# Shaping a minibinder against MoaD

How do you grip a protein surface where greasy side chains lie among charged ones and exposed backbone? Covering the greasy parts is favorable, but every polar group buried along the way gives up water and needs a new partner. That is the problem posed by this site on the bacterial molybdenum cofactor biosynthesis protein MoaD.

The target sequence: MEIKVRLFATLREGRGKELMISLDDHPTTQMIIDQLNIKKEDVAILLINGRDGALDRVLEKTDVVSLFPPVGGG

The starting minibinder, 74 residues long: SNNNASPAEVRRMIGTLIKDVDEIIPIKAEKGMSAATKQKLLDVKADFKSVAKNDPTLKAARATFRKFKEILKD

Folding the sequences together gives this model.
């Protein structure tokens, strides 16, 4: 299953603005950030289809995940 | 990267944050964003511009980002 991921601010560095991530059955945002080598602490905002989401929510193939990092790192 | 960013560095971060607000608006609108939520996003964009002009500190940028994050829960 492929999931569209939009990355914001510094998360784009070395990765790009928009990605298609291939995942097995029952994909979650936690699996996406693991595959992208993004730490949980570096996700300040997580949106699924523009609405507040959860790392462990099971995604559907039409879902779009948007990830924002904290301001100023750390 | 340190926690005592210069005014120039903060203004650059704010430029990115303003772009992030502009990019998330159509994503939320596609899923049925209320007029009230849209106005809040426009207001936080204005707050980012005011921080860049009047108080370009990491503290002020982070405070405004927290407002942005809360709006995205709507």
């Amino acid at each position: 299953m492929e999931i569209k991921v939009r990355l914001f601010a510094t998360l784009r560095e070395g990765r790009g603005k928009e990605l298609m991530i291939s995942l097995d059955d029952h994909p979650t945002t936690q699996m996406i950030i693991d595959q992208l080598n993004i730490k949980k602490e570096d996700v300040a905002i997580l949106l699924i289809n523009g609405r507040d989401g959860a790392l462990d929510r099971v995604l559907e193939k039409t879902d779009v995940v948007s990830l924002f990092p904290p301001v100023g790192g750390g | 990267s340190n926690n005592n960013a210069s005014p120039a560095e903060v203004r650059r971060m704010i430029g990115t944050l303003i772009k992030d607000v502009d990019e998330i608006i159509p994503i939320k609108a596609e899923k049925g964003m209320s007029a009230a939520t849209k106005q809040k996003l426009l207001d936080v964009k204005a707050d980012f511009k005011s921080v860049a002009k009047n108080d370009p500190t990491l503290k002020a940028a982070r405070a405004t980002f927290r407002k942005f994050k809360e709006i995205l829960k709507d």

The binder meets MoaD with helices 1 and 3. Each design makes one or two swaps in the parent, the best binder so far. All structures and effects on binding are a prediction model's presumably reasonable guesses, not measurements.

## 1. I to V at position 24

In helix 1, I24 rests against the target's L47 and F68. Shortening it is predicted to be advantageous, and V24 becomes part of the parent. Valine keeps the contact with target F68 but leaves L47 for now. The smaller side chain may let the helix settle more comfortably.

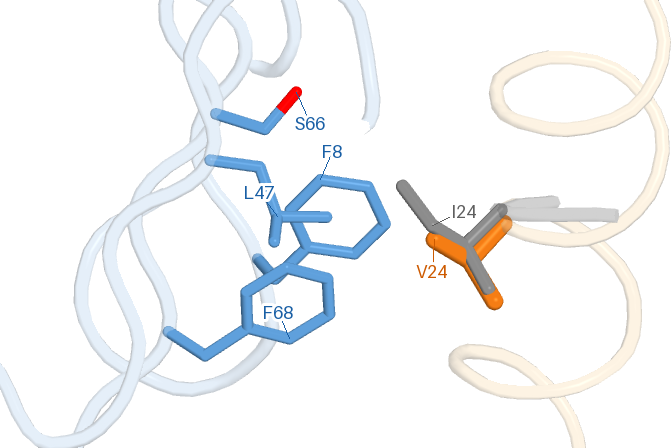
I to V at position 24 beside target F8, L47, S66 and F68, with the old side chain gray, the new one orange and target residues blue. Dashes in these pictures mark polar contacts in a single prediction; a bond that most other predictions lack is treated as absent in the text.

## 2. T to K at position 16, K to E at position 31

Along helix 1, T16 touches target A9, and K31 touches target N49. The pair of swaps is predicted to be damaging. K16 forms a salt bridge with target E13, while E31 keeps N49 and adds a backbone hydrogen bond to target R51. These contacts alone don't explain the loss.

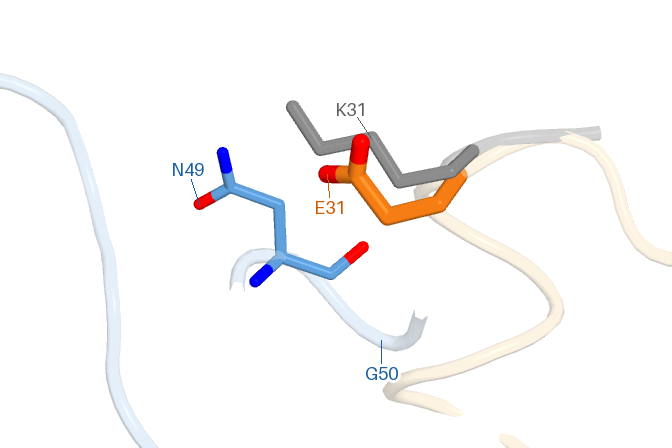
K to E at position 31, near target N49 and G50.

## 3. T to K at position 16

Now only T16, the neighbor of target A9, changes. This too is predicted to be damaging. The salt bridge to target E13 forms again, but a flexible, exposed ion pair is probably a poor trade for threonine's close packing.

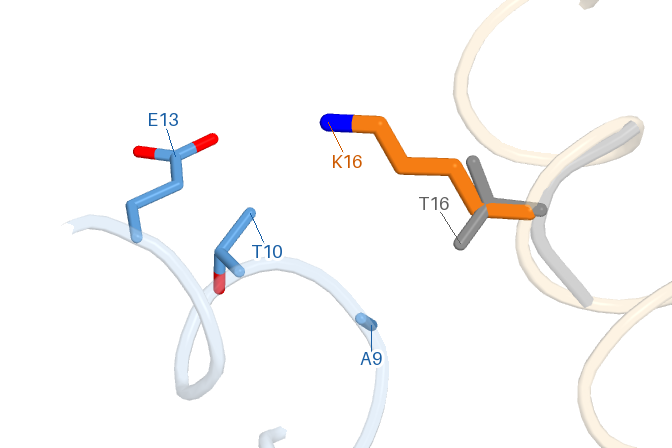
T to K at position 16, near target A9, T10 and E13.

## 4. M to T at position 13, K to F at position 69

M13 in helix 1 touches target G72. K69 in helix 3 lies against target I45 and hydrogen-bonds to the backbone of target A44. The prediction is severely damaging, and the binder can no longer be placed reliably. Phenylalanine cannot supply that hydrogen bond, though either swap could be responsible.

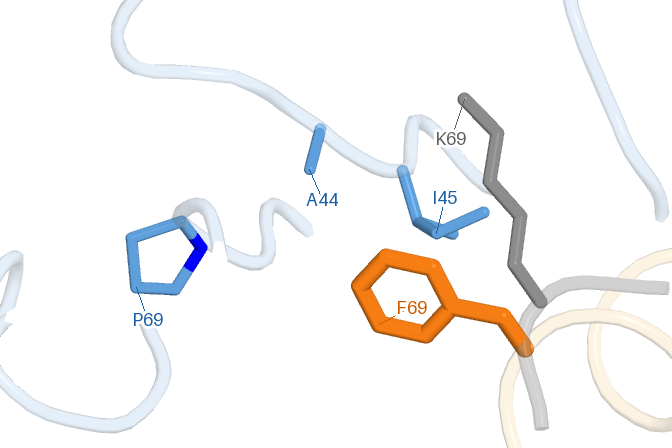
K to F at position 69, with target A44, I45 and P69.

## 5. E to R at position 23

E23 in helix 1 forms a salt bridge with target R12. Reversing its charge is predicted to be damaging. R23 reaches the target's F8 and the backbone of its L7 and K17, while binder D20 trades target F68 for a hydrogen bond to A9. Repulsion between R23 and target R12 likely outweighs the gains.

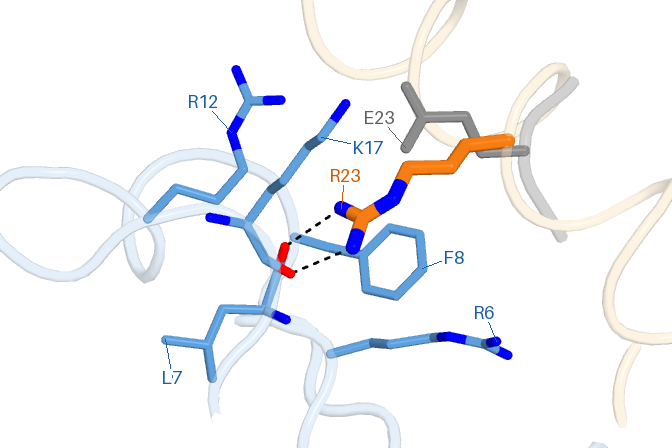
E to R at position 23, among target L7, F8, R12 and K17.

## 6. F to Y at position 65, K to Y at position 69

In helix 3, F65 nestles against target A44, I45 and V71, and K69 bonds to the A44 backbone. Two tyrosines here are predicted to be highly damaging, leaving no trustworthy binding arrangement. A buried hydroxyl at 65 or the loss of lysine at 69 could be the cause.

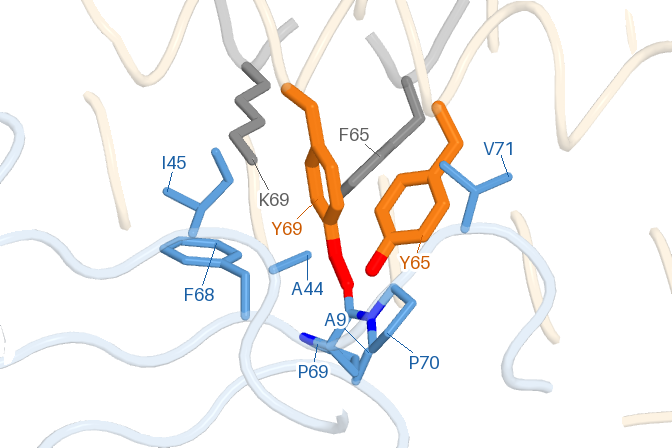
F to Y at position 65 and K to Y at position 69, near target A44, I45, P69 and V71.

## 7. M to A at position 13, I to L at position 27

M13 contacts target G72, and I27, further along helix 1, covers target R6 and F8. Together, the swaps are predicted to be damaging. L27 keeps both partners, but A13 has no lasting contact. Lost methionine packing is a plausible reason, although leucine's different shape may matter too.

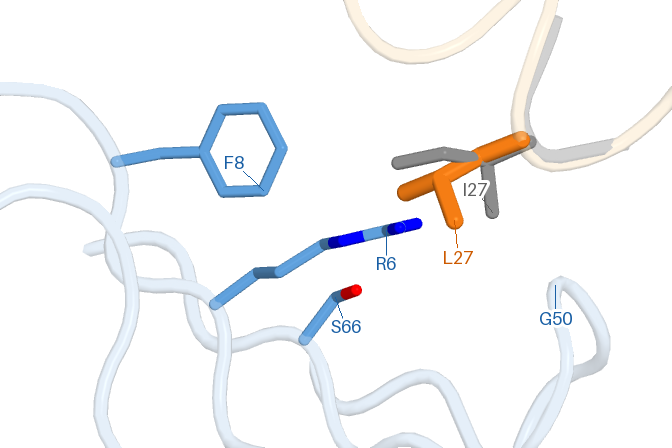
I to L at position 27, beside target R6, F8, G50 and S66.

## 8. D to V at position 20, I to Y at position 27

D20 in helix 1 sits against target F8 and F68, and I27 against R6 and F8. This combination is predicted to be severely damaging. With no dependable pose, there are no new contacts to read. Tyrosine might crowd position 27, or valine might suit position 20 poorly.

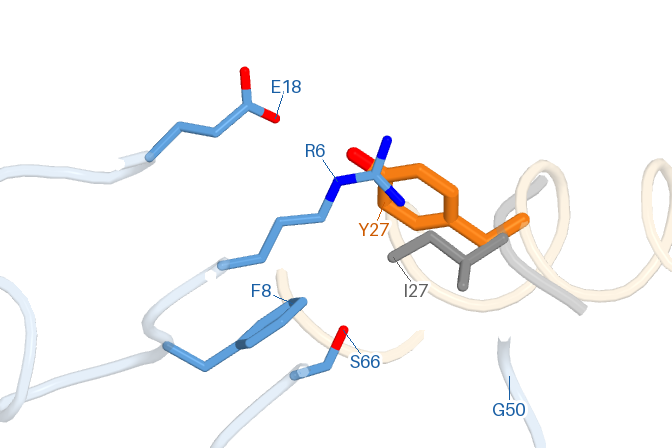
I to Y at position 27, laid onto the parent's pose near target R6, F8 and S66.

## 9. K to I at position 69

K69, which meets target I45 and the A44 backbone, now changes alone. The swap is predicted to be strongly damaging. Isoleucine still touches I45, but the hydrogen bond disappears, and binder F68 loses contact with target F68. Lysine's amino group probably anchors helix 3, which would also fit designs 4 and 6.

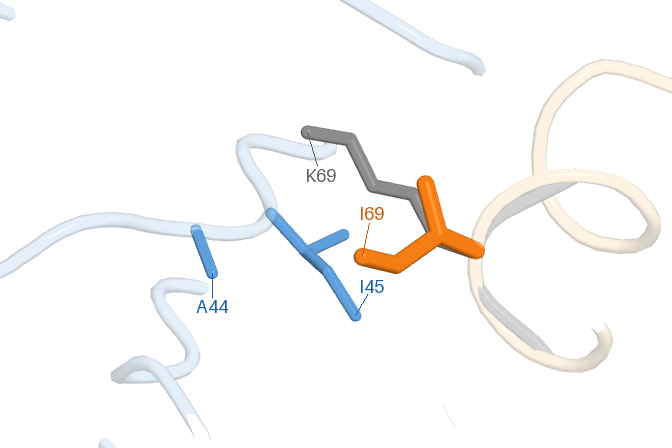
K to I at position 69, next to target A44 and I45.

## 10. A to K at position 35

A35 in helix 2 has no stable contact with MoaD. Lysine is predicted to be tolerated, with no real change, so the parent keeps alanine. K35 finds no steady partner either and presumably faces water.

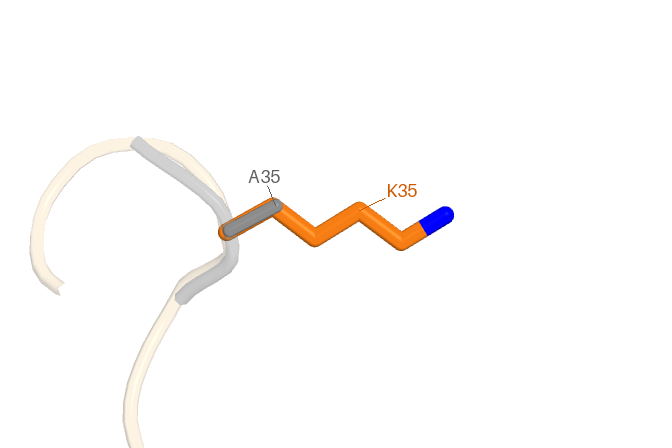
A to K at position 35, with no target residue close enough to draw.

## 11. D to Y at position 20, A to K at position 46

D20 lies against target F8 and F68, while A46 in helix 2 makes no steady contact. This design is predicted to be advantageous, and both swaps join V24 in the parent.

Y20 packs against target A9, F68 and V71 and hydrogen-bonds to the backbone of P69. K46 stays off the interface. Nearby, binder M13 and T16 gain target V71, T16 leaves A9, E23 exchanges its R12 salt bridge for contact with F8, and I27 leaves R6. An aromatic ring with a polar tip likely suits this greasy patch better than a carboxylate does, though neither swap is tested alone.

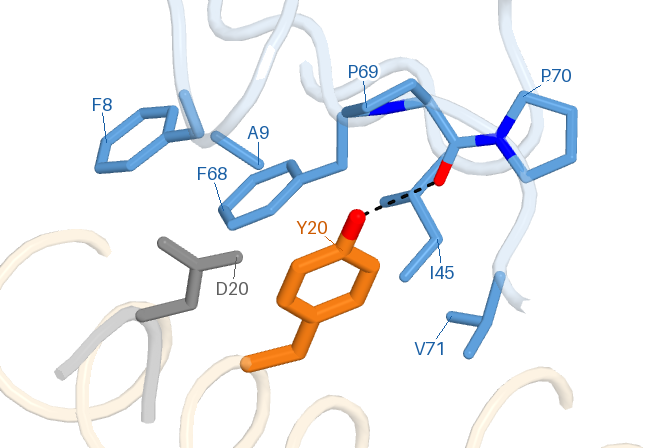
D to Y at position 20, among target F8, A9, F68, P69 and V71.

## 12. K to E at position 31

K31 leans on target N49. The charge reversal is predicted to be tolerated, without a gain, and is not carried forward. E31 keeps the same neighbor, and binder I27 picks up target L47. Charge seems to matter little here.

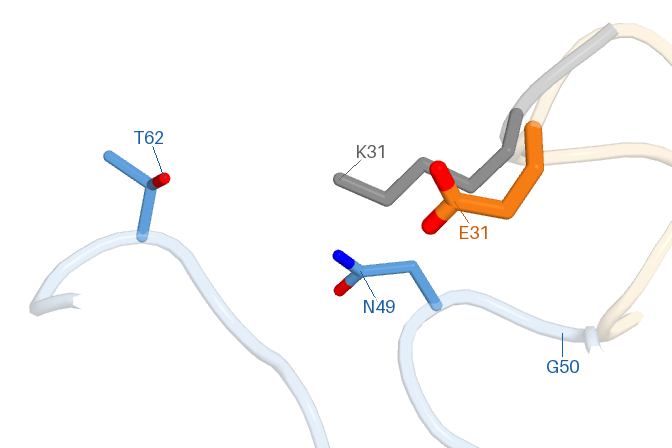
K to E at position 31, beside target N49, G50 and T62.

## 13. E to D at position 23

In the current parent, E23 touches target F8 and F68. The predicted effect of the shorter acid is neutral, so the parent stands. D23 reaches both rings, suggesting that the extra length is dispensable.

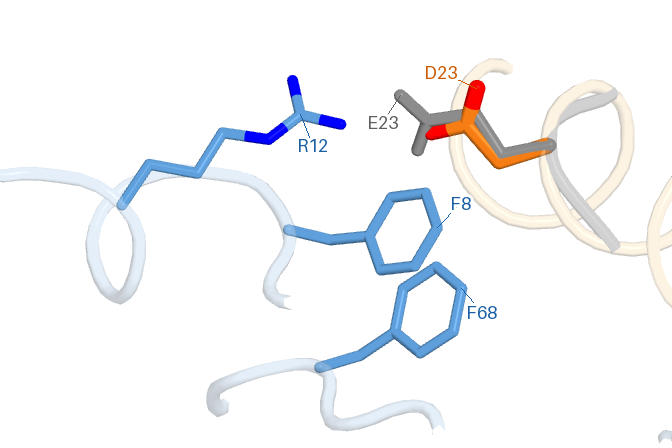
E to D at position 23, with target F8, R12 and F68.

## 14. Y to F at position 20, I to M at position 27

Y20 contacts target A9, F68 and V71 and bonds to the P69 backbone, while I27 now covers target F8 and F68. Changing both is predicted to be damaging.

F20 retains the packing but lacks the hydrogen bond. M27 leaves target F68 and spreads over F8, L47, G50 and S66. Binder E23 also loses target F68, and D74 gains a backbone hydrogen bond to target R51. The missing hydroxyl is a reasonable suspect, but so is the more flexible methionine.

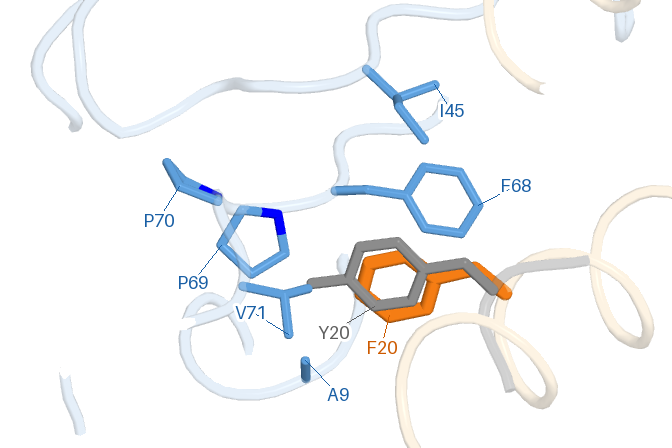
Y to F at position 20, among target A9, F68, P69 and V71.

## 15. E to A at position 23

This swap removes the acid lying against target F8 and F68. Alanine is predicted to be tolerated, performing much like the parent, which stays. A23 still touches both rings, so the negative charge appears unnecessary in this background.

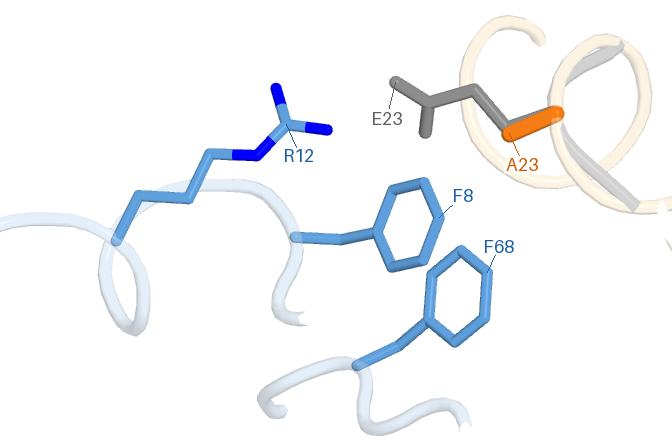
E to A at position 23, with target F8, R12 and F68.

## 16. E to A at position 23, K to W at position 31

E23 borders target F8 and F68, and K31 borders target N49. The pair is predicted to make little difference and is not kept. Those contacts all persist, and W31 adds target V64. Position 31 may be too exposed for extra packing to count.

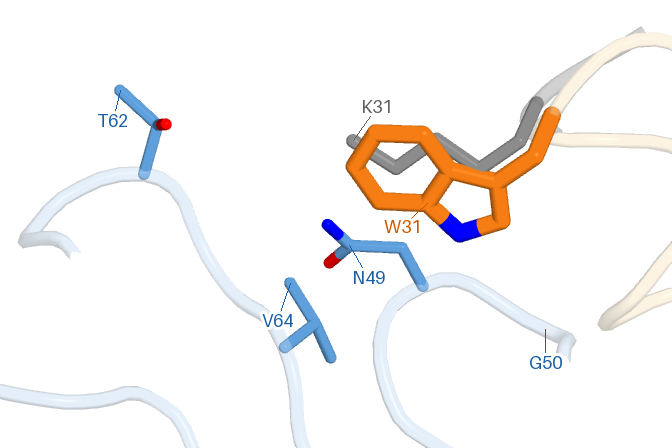
K to W at position 31, near target N49, G50, T62 and V64.

## 17. D to Q at position 74

D74, in the binder's terminal loop, only grazes target R51. Glutamine is predicted to be tolerated but no better, leaving the parent unchanged. Q74 brushes target G50 and R51, probably too lightly to matter.

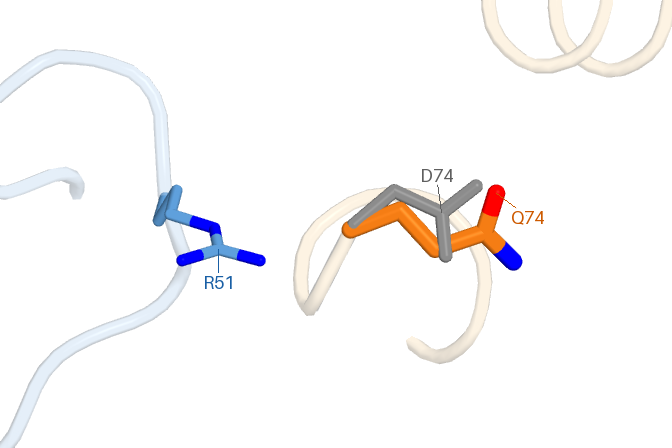
D to Q at position 74, beside target R51.

## What MoaD wants from a binder

The best binder is design 11, which carries I to V at position 24, D to Y at position 20 and A to K at position 46. It is predicted to be far better than the start, with a confidently modelled interface.

Its sequence: SNNNASPAEVRRMIGTLIKYVDEVIPIKAEKGMSAATKQKLLDVKKDFKSVAKNDPTLKAARATFRKFKEILKD

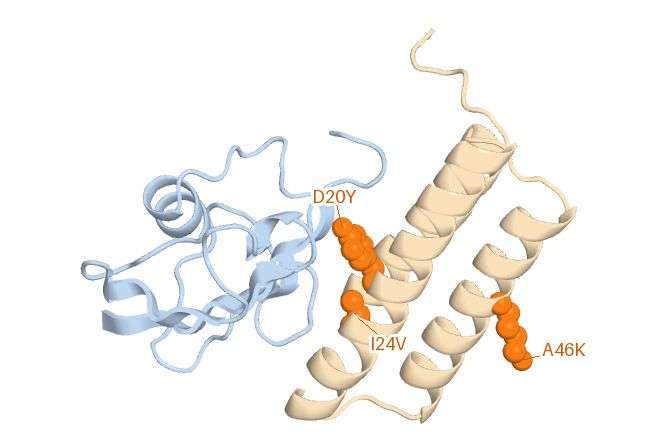
The final complex, with the target pale blue, the binder pale orange and side chains that differ from the start as orange spheres.

The predictions favor hydrophobic packing pinned by hydrogen bonds to the target's backbone. On helix 1, M13, T16 and L17 gather around target V71, while compact V24 and branched I27 cover target L47, F68 and F8. On helix 3, F65, F68 and L72 meet target I45. Lysine at 69, bonding to target A44, is the best-supported polar anchor. Tyrosine at 20, bonding to target P69, appears to be another. Binder K28 bonds to target G50, and E30 pairs with target R6, though neither is tested.

The predictions leave room for variation at positions 31, 35 and 74, and for either acid or alanine at 23. They disfavor lysine at 16, arginine at 23 and especially a hydrophobic replacement at 69. Swaps at 13, 27 and 65 also deserve caution, although their predicted damage is only ever seen alongside a second change.